Point mutations in a nanobody against a ChbG/HpnK family deacetylase

The target was a ChbG/HpnK family deacetylase from Enterococcaceae.

Target sequence: MMHCIKKRFQMKAEHYLIVSADDFGLVPSVTEGIIEGLSNGCITETNYIATSDYCVEAARLAKINQINHMGIHLNLEIGRSCYNGSKLPNEIMIVGTSEYYEWVEKEFFAQCEYLLNQGLILTHLTYHKNIIIDYKMADIIIKIAQFYDVPIRRVTDERLNTYLTNAGIKMPDKRISNVVGIDYSINYLYESLKISNGNNSSVVEVICHPGYLSEELSKVSSLDTSRLKELKLFTDLQTICMIRKEGYKLKNYSILGEK

Starting nanobody, numbered sequentially along the chain: EVQLVESGGGLVQPGGSLTLSCAASGFTSGIRLMAWYRQAPGKKRELVAGVSSGGLTYYMDSVKGRFTISRDNAKNSVYLQMNSLRAEDTAVYYCAAYVYNGERSLYWGQGTLVTVSS

Modelled complex:
């Protein structure tokens, strides 16, 4: 009788997918495509370029479309420095010097503040290209993430991800990115989203670069027709159905802020 | 809801000092970040200084060594000690707080005017 009164507690694993559209504000056609994916597709998050010529208009369009929360897309090569107005990339300083890292820290804080000045709410940090490549850059990210108390996107180097999580920084458990030129079929995404069965909850981020084509885009990015393919993929009802059948709940980065 | 009330602004001579205070009320959870921003006429609002709940501080370059931010978590209050004031520090100073109440929210006070007049 006594040996039968205890039961194990069993917790249901929860699997969350963040579908994150980079380059909000790069050019108007990209901004419009991202808004389409947020409104009528399965895109759940976007990331603001504070340094582009189009960033103010993008922020205005975001608010009109009731998109008030977003990440910063930290970058060192597009447009003009938020810190001092100079053209990016910074061709005066030598990468890897202490002077360079001091400027990067100021620049990244200024990009975050620029987002806030547009009346948007900063929810997380992301990166344009693979710029978090050493521990000094990781230390800058720690400072910014701790100051604003926000999660970050996983970086590509797993040693740096361990360093960042050891500092208490929250991030998704996995990131998935499409490379330019990948078949726009659902099959690649399906294989990447398969839950390797665990009893553990998970947060997965899929990174995408949706957008419409335009002359402005052609002048600043070689990613043009691939953006339209990604927009079609993430607005296709078949994609939405597959995500749900795999057991994912669509969320934005707020799921990490609650932890 | 969260309400932020600033005090301590006023008219001061160059080289003088002021202490700004901001008290937060009406919150449902701990305040994560408290900060002072300022906006001079014709300029964008800029972060002057901030302090996280864990004590991490930030200062804009032009105020380092002159301004000190501090925070009383028990009173949900933030203070800005401003020393060696200059004409360029003339602005409306705003208290800001990041609060989590189901989602991230950013709250602003009404502002307090600091005038540094030679």

All structures and binding outcomes reported here were predicted computationally, not measured.

1. The first candidate carried Y58H in CDR2, where the tyrosine had rested against target F109 and F147. The mutation probably improved binding in the prediction, and the candidate became the running best. H58 kept both partners, so a smaller, more polar ring appeared to suit this aromatic patch, although the contacts did not explain the gain.

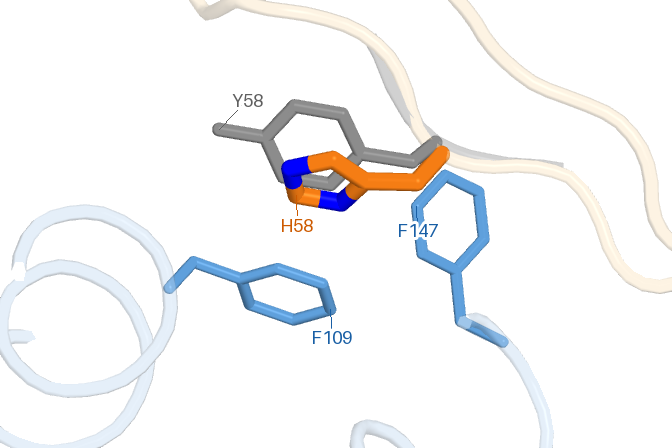
Y58H beside target F109 and F147, with the old side chain in gray, the new one in orange and target residues in blue. Throughout, dashed lines are the polar contacts of just the one model drawn; the text goes by what most predictions agree on, which may be fewer bonds.

2. V51P replaced a CDR2 valine that only grazed target F147. It was expected to weaken the complex greatly and was dropped. P51 made no lasting target contact, and binder L56 lost its packing against F147. Proline restricts the backbone and lacks an amide hydrogen, so it may have distorted CDR2.

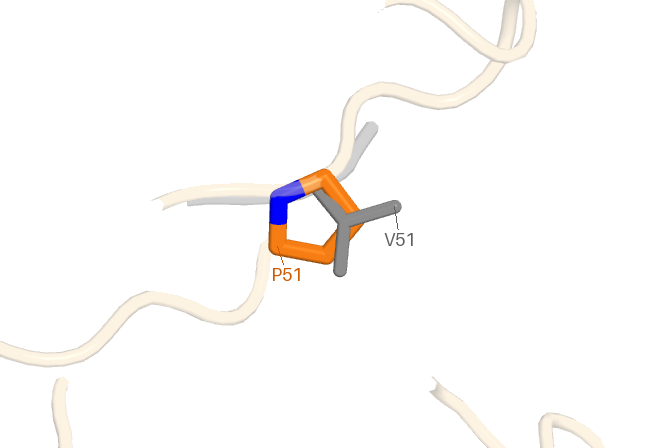
V51P, with no target residue near enough to be drawn.

3. L56V shortened a CDR2 side chain that lay against target Q146 and F147. For predicted binding, it was highly beneficial, and it joined Y58H in the running best. V56 touched the same two residues, leaving the gain unexplained by contacts. Valine's branching near the backbone may have favored a suitable loop shape.

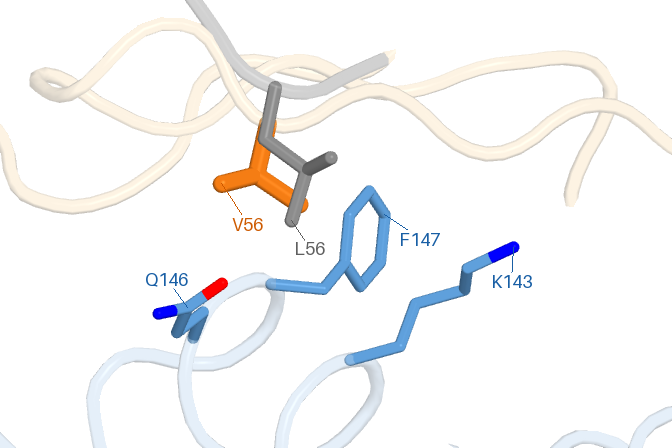
L56V with target K143, Q146 and F147.

4. V56Y exchanged that valine, in contact with target Q146 and F147, for a large aromatic residue. In the model, the binder was left about as sticky as before, and valine was retained. Y56 packed against Q146 alone. Since tyrosine roughly matched valine, small size was unlikely to explain valine's advantage over leucine.

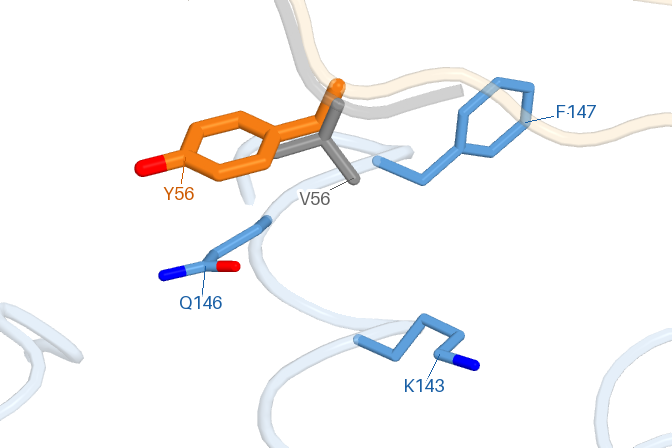
V56Y with target K143, Q146 and F147.

5. Y100S removed a CDR3 ring that lay against target E258, to which the tyrosine also hydrogen-bonded. As modelled, it probably impaired binding, and it was not kept. S100 had no stable partner, and binder R104 lost its hydrogen bond to the backbone of target L122. Serine retained a hydroxyl but presumably lacked tyrosine's reach and packing surface.

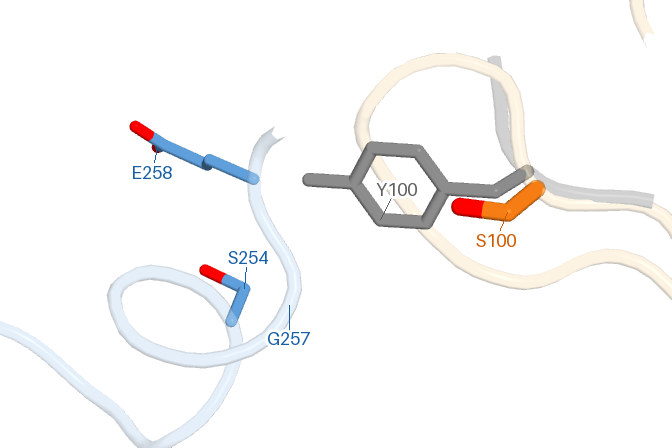
Y100S with target S254, G257 and E258.

6. G50R put a long, charged side chain on a CDR2 glycine that made only marginal contact with target F147. The complex was expected to be much weaker, and the running best stood. No reliable binding pose emerged, so new contacts could not be assigned. There may have been no room for arginine beside F147.

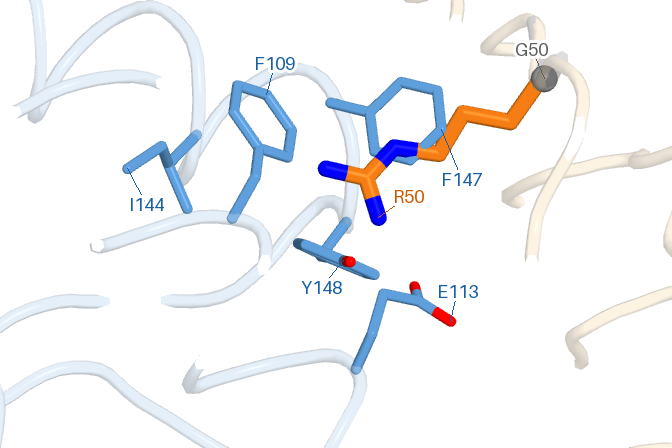
G50R superimposed on the earlier design's pose, with target F109, E113, I144, F147 and Y148.

7. Y100D substituted an acid for the tyrosine that packed against and hydrogen-bonded to target E258. For computed binding, it was very harmful, and tyrosine stayed. D100 found no consistent contact, and binder D61 lost its hydrogen bond to target Y83. Repulsion from E258 may have compounded the loss of the ring.

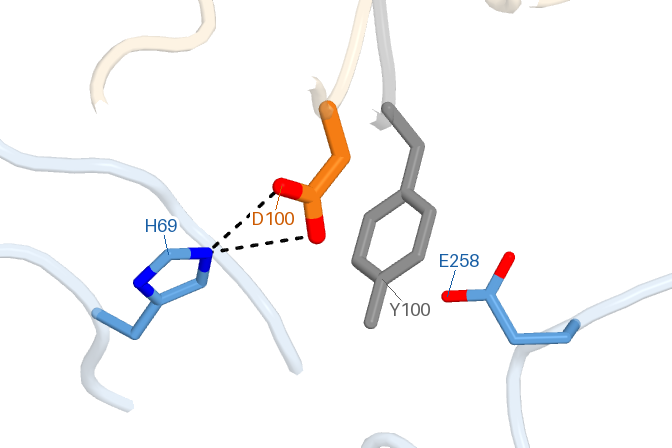
Y100D with target H69 and E258, the earlier binder superimposed on the new pose.

8. R104P altered a CDR3 arginine that packed against target I121 and T123 and hydrogen-bonded to the backbones of L122, Y148 and D149, while its own backbone bonded to target H69. According to the prediction, the mutation probably impaired binding, and it was set aside. P104 lay against H69, I121 and T123 without those hydrogen bonds, a plausible cause of the decline. Nearby, binder Y98 moved from target L116 to I121 and L122, and binder Y100 lost its hydrogen bond to target E258.

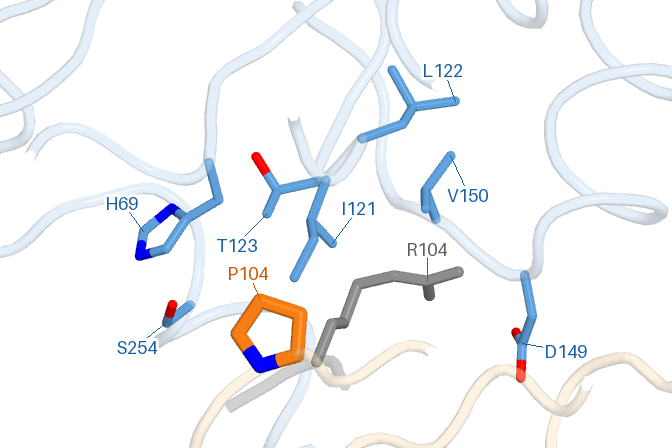
R104P with target H69, I121, L122, T123 and D149.

9. R104K kept the positive charge of the same extensively hydrogen-bonded arginine. It was expected to weaken the complex severely and was discarded. K104 only brushed target I121 and T123, and binder Y98 and Y100 changed contacts as they had with proline. Charge alone seemed insufficient, perhaps because lysine lacks arginine's flat group of several hydrogen-bond donors.

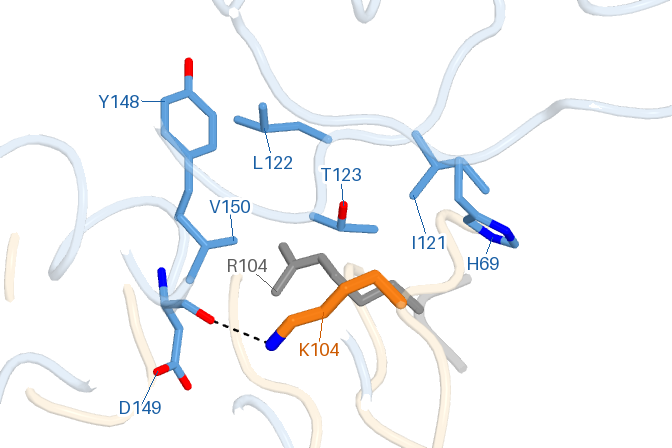
R104K with target H69, I121, L122, T123, Y148 and D149.

10. S52N placed an amide at a CDR2 serine that sat against target F147. The modelled binder was not appreciably more or less sticky, so serine remained. N52 hydrogen-bonded to the backbone of target Q146 instead, while binder V56 lost its packing there. The gains and losses may have cancelled.

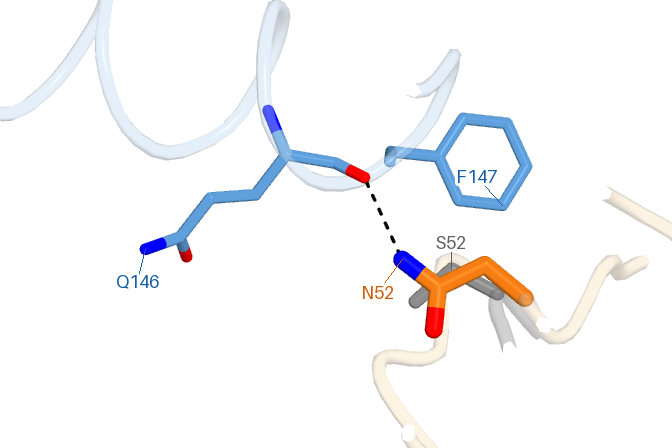
S52N with target Q146 and F147.

11. S52T added a methyl group to the same serine beside target F147. It probably impaired predicted binding substantially and was not carried forward. T52 still touched F147, but binder V56 lost both target Q146 and F147, and binder R32 lost a hydrogen bond to the backbone of target G257. Unlike serine and asparagine, threonine branches next to the backbone, which may have displaced the loop.

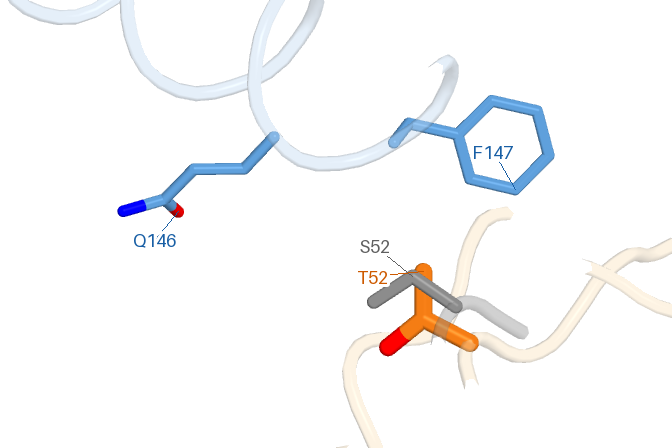
S52T with target Q146 and F147.

12. Y100K introduced a positive charge in place of the tyrosine that engaged target E258. For predicted binding, it was very harmful, and the running best was unchanged. K100 touched target G257 but formed no salt bridge with E258, and binder R104 lost its bonds to the backbones of target L122 and Y148. Together with the serine and aspartate results, this suggested that the ring mattered more than charge pairing.

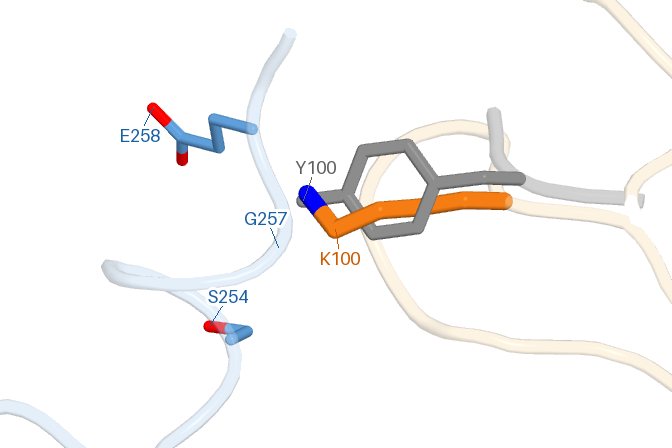
Y100K with target S254, G257 and E258.

13. R104W put a broad aromatic ring in place of the arginine that contacted target H69, I121 and T123 and the backbones of L122, Y148 and D149. It was expected to strengthen the complex and entered the running best. W104 preserved the bond from its backbone to H69 and packed against target T123, V150, P151, Y253, S254 and G257. This wider packing, which neither proline nor lysine supplied, likely outweighed the lost hydrogen bonds. Binder Y98 again shifted to target I121 and L122, and Y100 again lost its bond to target E258, so those changes did not distinguish the outcomes at this position.

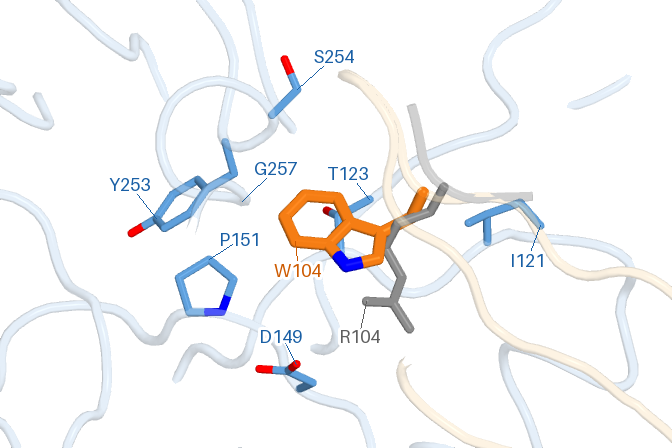
R104W with target T123, P151, Y253, S254 and G257.

14. G50I added a branched hydrophobic side chain at the glycine that skimmed target F147. In the model, it rendered the binder far less sticky, and glycine was kept. The candidate could not be placed on the target with confidence. Because arginine and isoleucine fared alike, bulk seemed a likelier cause than charge.

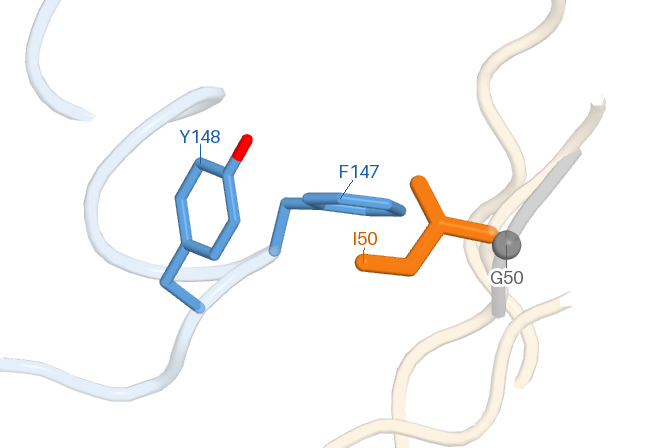
G50I superimposed on the earlier design's pose, with target F147 and Y148.

The best design overall combined Y58H, L56V and R104W. It was predicted to bind far better than the starting nanobody, and its interface was modelled with confidence.

Final sequence: EVQLVESGGGLVQPGGSLTLSCAASGFTSGIRLMAWYRQAPGKKRELVAGVSSGGVTHYMDSVKGRFTISRDNAKNSVYLQMNSLRAEDTAVYYCAAYVYNGEWSLYWGQGTLVTVSS

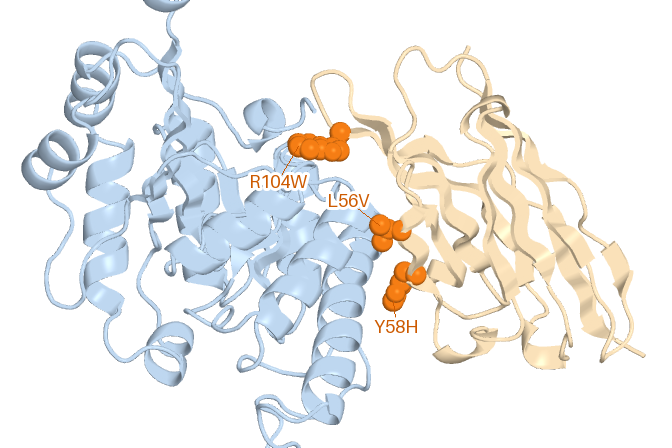
The final complex, with the target in pale blue, the binder in pale orange and the side chains of Y58H, L56V and R104W as orange spheres.

The predictions favor a binder that surrounds the target's helical F147 with L33, L47, S52, V56 and H58. They prefer histidine to tyrosine at 58, valine or tyrosine to leucine at 56, and serine or asparagine at 52. Polar contacts, not tested by mutation, flank this patch: binder Y37 with target E113, binder D61 with target Y83 and K106, and binder R32 with target D149.

In CDR3, the predictions favor large aromatic side chains: tyrosine at 100 against target G257 and E258, and tryptophan at 104 across the surface around target P151 and Y253, with its backbone bonded to target H69. They disfavor bulk at binder position 50, proline at 51, threonine at 52, small or charged replacements at 100, and proline or lysine at 104.